Client: The target is a nucleotidyltransferase with this sequence: MRASEILAANRQRVLGIVEAHGARNVRVFGSVLRGADKEGSDVDLLVDMPAGTSLFDIAGLQLELQDALGIKVDLCTEGELHLLLKDEILAEARPL

The starting antibody Fv, numbered sequentially along each chain, is: VH: EVQLVQSGAEVKKPGSSVKVSCKASGGTSRRIYISWVRQAPGQGLEWMGVIIIINGKADYAQKFQGRVTITADESTSTAYMELSSLRSEDTAVYYCARMGDSPQLLGFAYWGQGTLVTVSS VL: NFMLTQPHSVSESPGKTVTISCTRSSGSITSEYVQWYQQRPGSAPTTVIYRNSNRPSGVPDRFSGSIDSSSNSASLTISGLKTEDEADYYCQSVDRSLSAYVFGGGTKLTVL

Here is the predicted structure of the unmutated complex.
Amino acid sequence: MRASEILAANRQRVLGIVEAHGARNVRVFGSVLRGADKEGSDVDLLVDMPAGTSLFDIAGLQLELQDALGIKVDLCTEGELHLLLKDEILAEARPL
Amino acid sequence: EVQLVQSGAEVKKPGSSVKVSCKASGGTSRRIYISWVRQAPGQGLEWMGVIIIINGKADYAQKFQGRVTITADESTSTAYMELSSLRSEDTAVYYCARMGDSPQLLGFAYWGQGTLVTVSS
Amino acid sequence: NFMLTQPHSVSESPGKTVTISCTRSSGSITSEYVQWYQQRPGSAPTTVIYRNSNRPSGVPDRFSGSIDSSSNSASLTISGLKTEDEADYYCQSVDRSLSAYVFGGGTKLTVL
Repeated sequence: MRASEILAANRQRVLGIVEAHGARNVRVFGSVLRGADKEGSDVDLLVDMPAGTSLFDIAGLQLELQDALGIKVDLCTEGELHLLLKDEILAEARPL
Repeated sequence: EVQLVQSGAEVKKPGSSVKVSCKASGGTSRRIYISWVRQAPGQGLEWMGVIIIINGKADYAQKFQGRVTITADESTSTAYMELSSLRSEDTAVYYCARMGDSPQLLGFAYWGQGTLVTVSS
Repeated sequence: NFMLTQPHSVSESPGKTVTISCTRSSGSITSEYVQWYQQRPGSAPTTVIYRNSNRPSGVPDRFSGSIDSSSNSASLTISGLKTEDEADYYCQSVDRSLSAYVFGGGTKLTVL
């Protein structure tokens, strides 16, 4: 099953997990957004986290999402995006 | 294959600072998290802090807050740990360690070879 | 802010089975995954168990990890002990309230 199909089937579960961690504004980017995903592709997600969020909080949310979906999840915040790619990713990303 | 190569052993006097480097190579992850973990002679492992290389954001263990500074150079995939106001009890092997390609492990899949820092008068 | 408590040392004969415990002092052991590291003298640690019970490629299946919520502990079990298993073993988890990795104190395994 393709990553895009798994994400679509689990949209509400993902939103619930994200909200339970205090995150919001979940967006998709990368190969799943572009329809270029293959079986085994990562799901690239971008979220807004509360002020004071640690790397552990981000990694913990990523772990829970990955466990829920059974596929690799690459979870980013704006501050973790490479400066050279940030504007392109933010422009590309679309709400889940 | 992921590799972590650290700078060489150092001998320092009390009150000085040390800066240890850790060059990461290999792997396919878009993000590289590097932790610093030390081990005093005959003692256990002690986590000092973590950095994501791409943006330089670091979190520190409370014990070392104010004495440790962890930085990164994304262009060379290198992390640095600087420990200031050195004391004899800072004598230890300092390891860098990397999460695997999946940060959901919240642990260390790859370890550098270690850097012995000896603090003596 | 919890501690992970391990026995200081354990010993057992070649071919036998040993279990090394890792008890969490507060909060549930199931809140966060537990990893196990092996450290031979003079060497950096290597991972033998991750996410409670998974083995990295190259780790023999005689190494296993488990969680016991009733005793609030994780365990590393090594069956068919070999002399090369003689090493220090550390458990590790995460304390999210402190944004910190937490290591157990380590257990010296002697294979007699």

Consultant: All structures and binding changes here are computed predictions, with no measurement to confirm them.

Client: What does VH S102M do?

Consultant: Computed binding goes up, and this mutant becomes the working design. The CDR-H3 serine hydrogen-bonds to target Q66, whereas methionine finds no stable partner. Elsewhere, VH I54, K57 and D59 gain packing against target E80, S54 and L55, respectively, while other contacts disappear, so the cause is unclear.

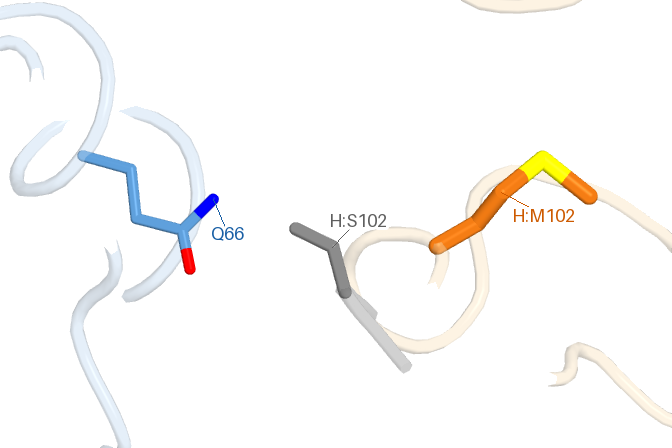
VH S102M beside target Q66, with the old side chain gray, the new one orange and target residues blue. In every panel, a dashed line is a polar contact in that particular model; the description keeps to bonds found in a majority of the models.

Client: What about VH N55S + VL S99A + VL Y101I?

Consultant: This mutant is predicted to bind more weakly and is set aside. In CDR-H2, VH position 55 trades a hydrogen bond to the target G79 backbone for packing against target E80. Both CDR-L3 positions still touch target F56, but alanine lacks the hydroxyl that bonds to target S54. The lost hydrogen bonds may matter, though no mutation is isolated.

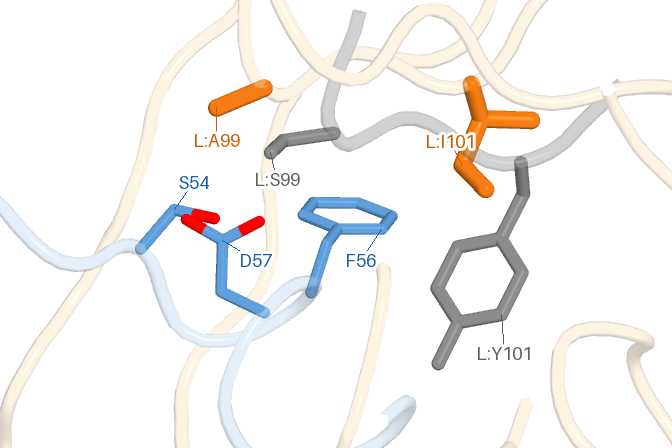
VL S99A + VL Y101I with target S54, F56 and D57.

Client: And VH L105G + VL S99A + VL Y101S?

Consultant: The combination is expected to enhance affinity, and all three mutations are kept. In CDR-H3, glycine gives up leucine's packing against target L55, F56 and A59. VL A99 loses the bond to target S54, while VL S101 still meets F56. Meanwhile, VH T28 gains a hydrogen bond to target K72, and VH Y33 and V50 settle against target A59 and L55. Smaller side chains may let the Fv seat better, but the credit belongs to the set.

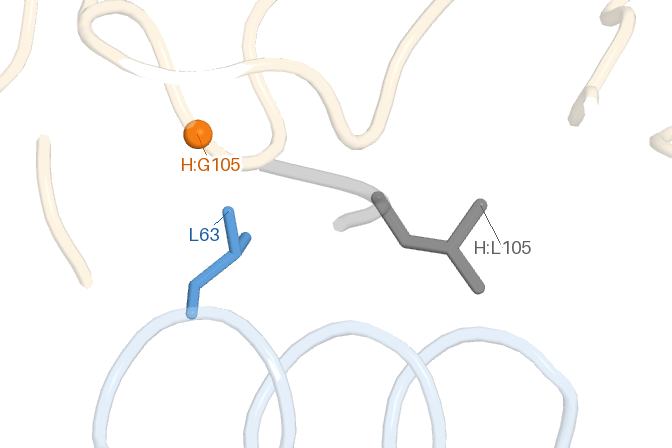
VH L105G near target L63, with the old binder laid onto the new pose.

Client: How does VH R30T fare?

Consultant: Computed binding is essentially unchanged, so arginine stays. This CDR-H1 residue has no persistent contact in this comparison, and threonine only grazes target D74, so little seems lost or gained.

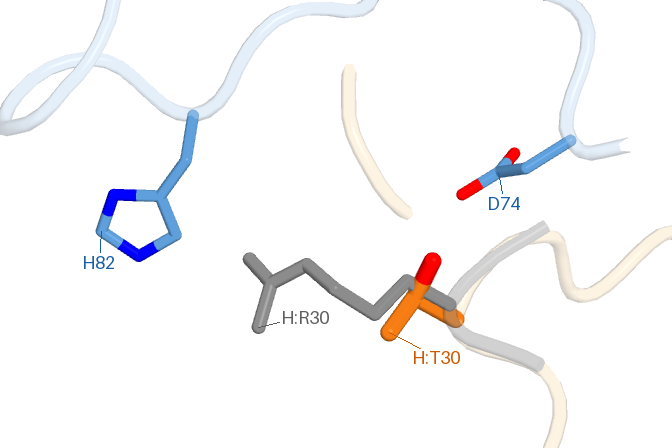
VH R30T with target D74 and H82.

Client: What happens with VL S101L?

Consultant: Computed binding goes down sharply, and serine stays. Leucine lies against target F56 as serine does, but packing is lost between VL R96 and that ring, VH D59 and target S54, and VH M102 and target L63. A hydrophobic side chain usually suits an aromatic neighbor, but here its bulk may displace other residues.

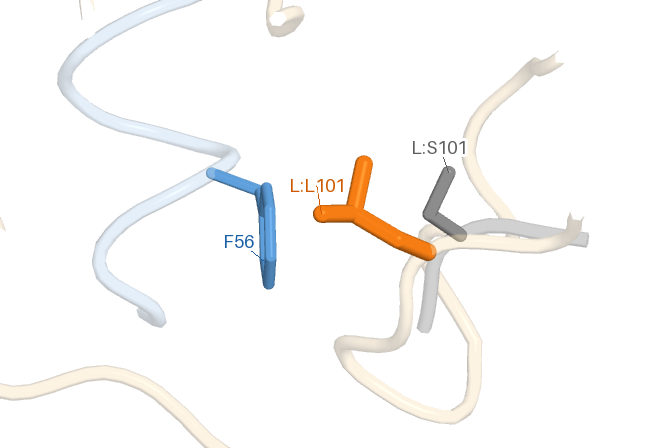
VL S101L beside target F56.

Client: What about VH S29D + VH G105E + VL R96M?

Consultant: These are expected to reduce affinity and are not kept. VH D29 turns a glancing contact with target K72 into a salt bridge, and VH E105 rests against target L63 and hydrogen-bonds to target Q66. However, methionine in CDR-L3 keeps only arginine's packing against target F56, losing the salt bridge to target D57. That loss, or the cost of burying new charges, may outweigh the gains.

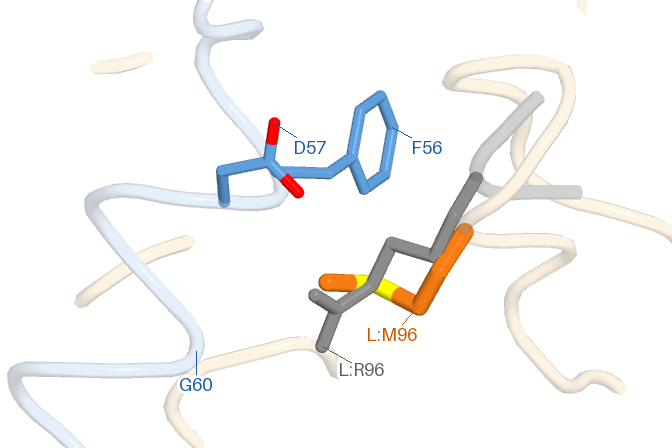
VL R96M with target F56, D57 and G60.

Client: And VH I51L + VH G100I + VH G105Q?

Consultant: This mutant is predicted to bind much more weakly, so the working design stands. VH position 51 skims target L55 either way. The CDR-H3 glycines sit lightly against target L63, and neither replacement holds a contact. The Fv shifts, gaining a salt bridge from VH R31 to target D74 but losing contacts with target K72, A59 and F56. The loop may need glycine's small size or flexibility, although the mutations cannot be separated.

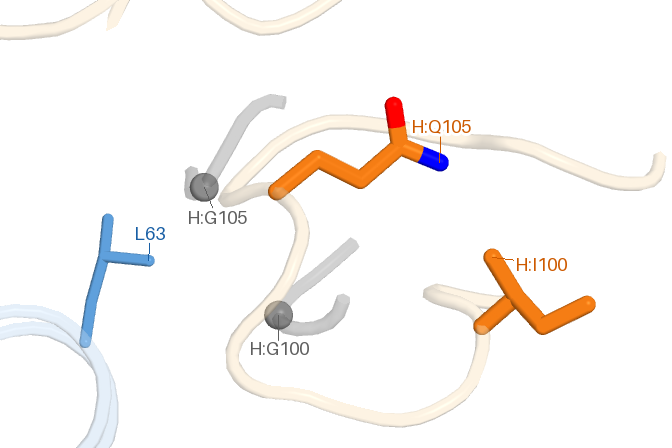
VH G105Q + VH G100I near target L63.

Client: What does VL A99F do?

Consultant: It is expected to reduce affinity greatly, so alanine remains. Alanine only brushes target S54 and F56, while phenylalanine presses against S54. VL R96 then exchanges its packing against target F56 for a backbone hydrogen bond. The large ring plausibly disturbs how CDR-L3 fits around that residue.

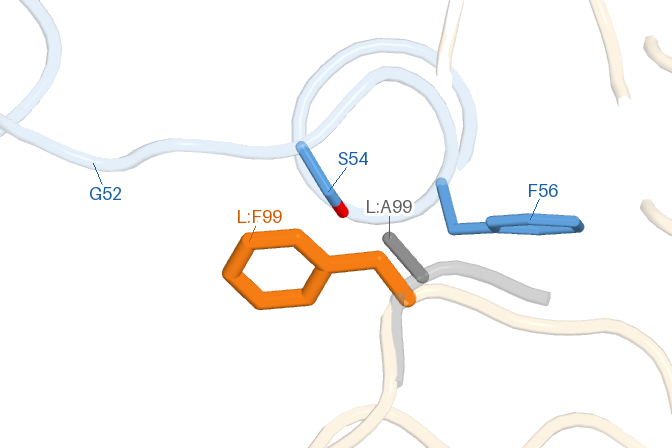
VL A99F with target G52, S54 and F56.

Client: How about VH A58W?

Consultant: Predicted affinity stays about level, and the mutation is not adopted. Both alanine and tryptophan make only marginal contact with target L55, suggesting that added bulk at this CDR-H2 position points away from the interface.

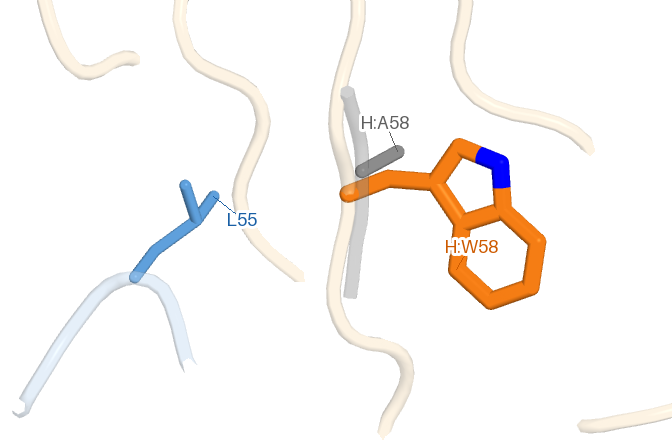
VH A58W near target L55.

Client: What comes of VH G100E + VL V94P + VL S101R?

Consultant: Computed binding goes down steeply, and none is kept. VH E100 finds no lasting partner, VL P94 loses valine's packing against target F56, and VL R101 still touches that ring. New contacts appear elsewhere, but VH T28, Y33 and M102 let go of target K72, A59 and L63. Proline may distort CDR-L3, and the new charges may suit this hydrophobic patch poorly.

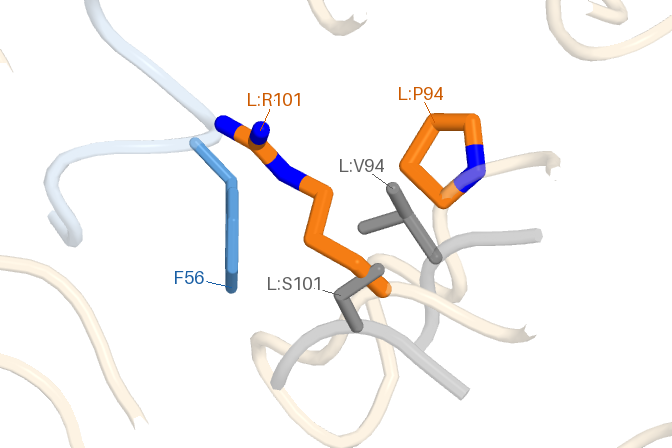
VL S101R + VL V94P around target F56.

Client: And VH K57Y?

Consultant: The mutant is predicted to bind more weakly, so lysine stays. Tyrosine preserves this CDR-H2 position's packing against target L55 but loses its hydrogen bond to the target T53 backbone. That alone does not establish the cause.

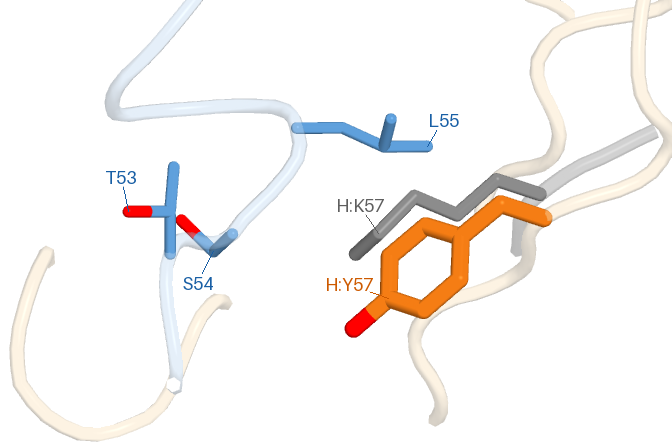
VH K57Y with target T53, S54 and L55.

Client: What about VH K57A?

Consultant: Computed binding hardly moves, and the working design keeps lysine. Alanine loses the same hydrogen bond and most of the contact with target L55. Those interactions therefore look dispensable, and tyrosine's penalty more likely comes from accommodating its ring.

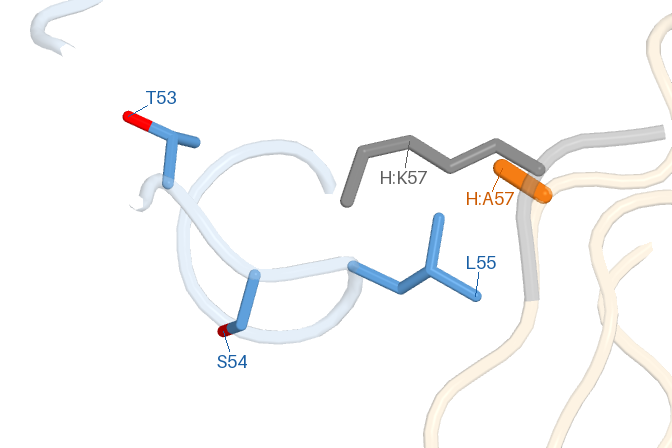
VH K57A with target T53, S54 and L55.

Client: How does VH N55H compare?

Consultant: It is predicted to bind about equally well, and asparagine remains. Histidine replaces the hydrogen bond to the target G79 backbone with packing against target E80, while VH D59 gains packing against target L55. These changes may roughly cancel.

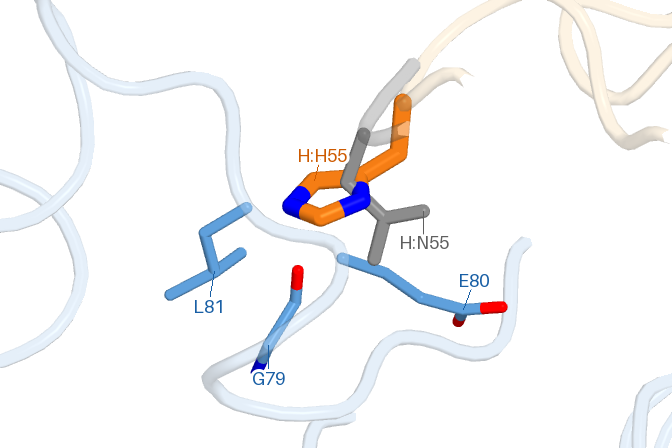
VH N55H with target G79, E80 and L81.

Client: What does VL Y33H do?

Consultant: This mutant is predicted to bind more tightly and becomes the working design. The CDR-L1 tyrosine has no stable contact at this stage, and histidine only grazes target L63. However, VL R51 now lies against target L63 and VH M102 against target Q62, while VH L106 loses its packing with target L63 and VL S101 with target F56. The smaller ring may help indirectly by letting its neighbors rearrange.

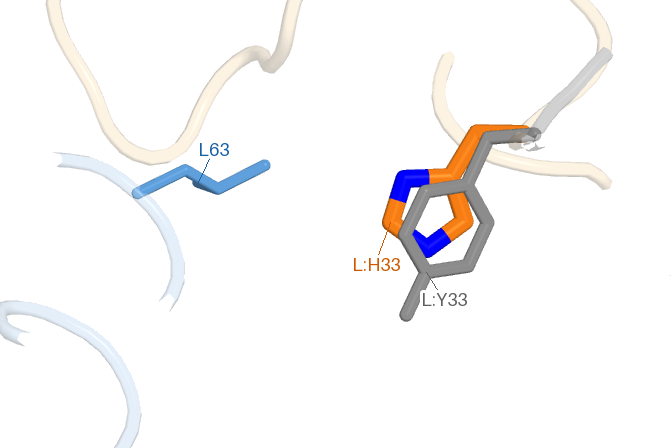
VL Y33H beside target L63.

Client: And VL H33W + VL R51N + VL R96Y?

Consultant: Together they are expected to reduce affinity substantially, so they are dropped. Tryptophan loses histidine's light touch on target L63. In CDR-L2, asparagine loses both arginine's packing against L63 and its salt bridge to target D67. VL Y96 lies against target F56 and D57 but cannot form a salt bridge. Removing positive charges opposite these aspartates is a likely cause, though each mutation's share is unknown.

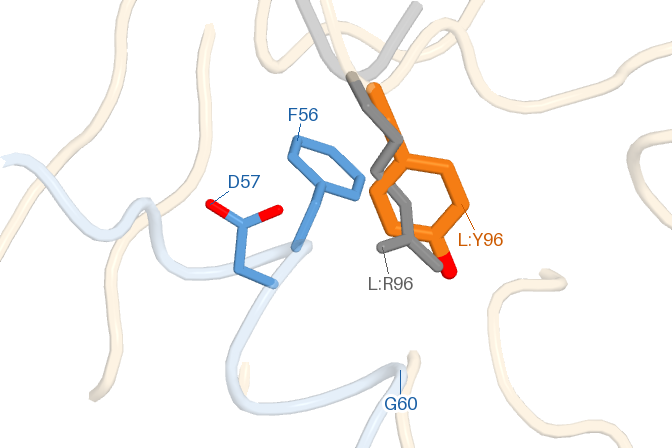
VL R96Y with target F56, D57 and G60.

Client: Which design comes out best overall?

Consultant: The one carrying VH S102M + VH L105G + VL Y33H + VL S99A + VL Y101S. It is predicted to bind far more tightly than the start, with a confidently modelled interface. Its sequence is: VH: EVQLVQSGAEVKKPGSSVKVSCKASGGTSRRIYISWVRQAPGQGLEWMGVIIIINGKADYAQKFQGRVTITADESTSTAYMELSSLRSEDTAVYYCARMGDMPQGLGFAYWGQGTLVTVSS VL: NFMLTQPHSVSESPGKTVTISCTRSSGSITSEHVQWYQQRPGSAPTTVIYRNSNRPSGVPDRFSGSIDSSSNSASLTISGLKTEDEADYYCQSVDRSLAASVFGGGTKLTVL

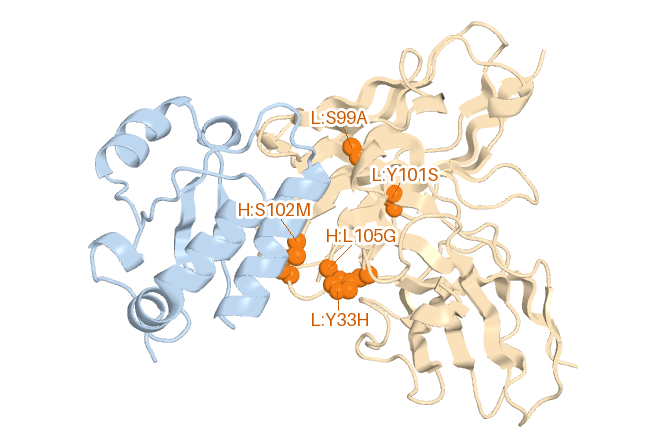
The whole final complex, with the target pale blue, the binder pale orange and side chains that differ from the start as orange spheres.

Client: What does this target want from a binder?

Consultant: The predictions favor hydrophobic and aromatic side chains covering target L55, F56, A59 and L63. VH Y33, W47, V50, I52, M99 and L106 supply these along with VL V94, and in the best design VH M102 stretches across target A59, Q62, L63 and Q66.

Around that patch, they favor arginines facing acidic residues: VL R51 with target D67, VL R96 with target D57, and VH R31 with target E80. VH R30 also pairs with target D44 and D74 in the best design, though its earlier replacement makes little difference. VH N55, K57 and D59 hydrogen-bond to the target backbone, with the first two tolerating some substitution.

They also favor compact residues nearby: glycine at VH 100 and 105, alanine at VL 99, serine at VL 101 and histidine over tyrosine at VL 33. The changes to avoid are added bulk at VL 99 or 101, tyrosine at VH 57, and loss of the VL salt bridges. The case for the glycines and those salt bridges is less certain, because it rests on combined mutations.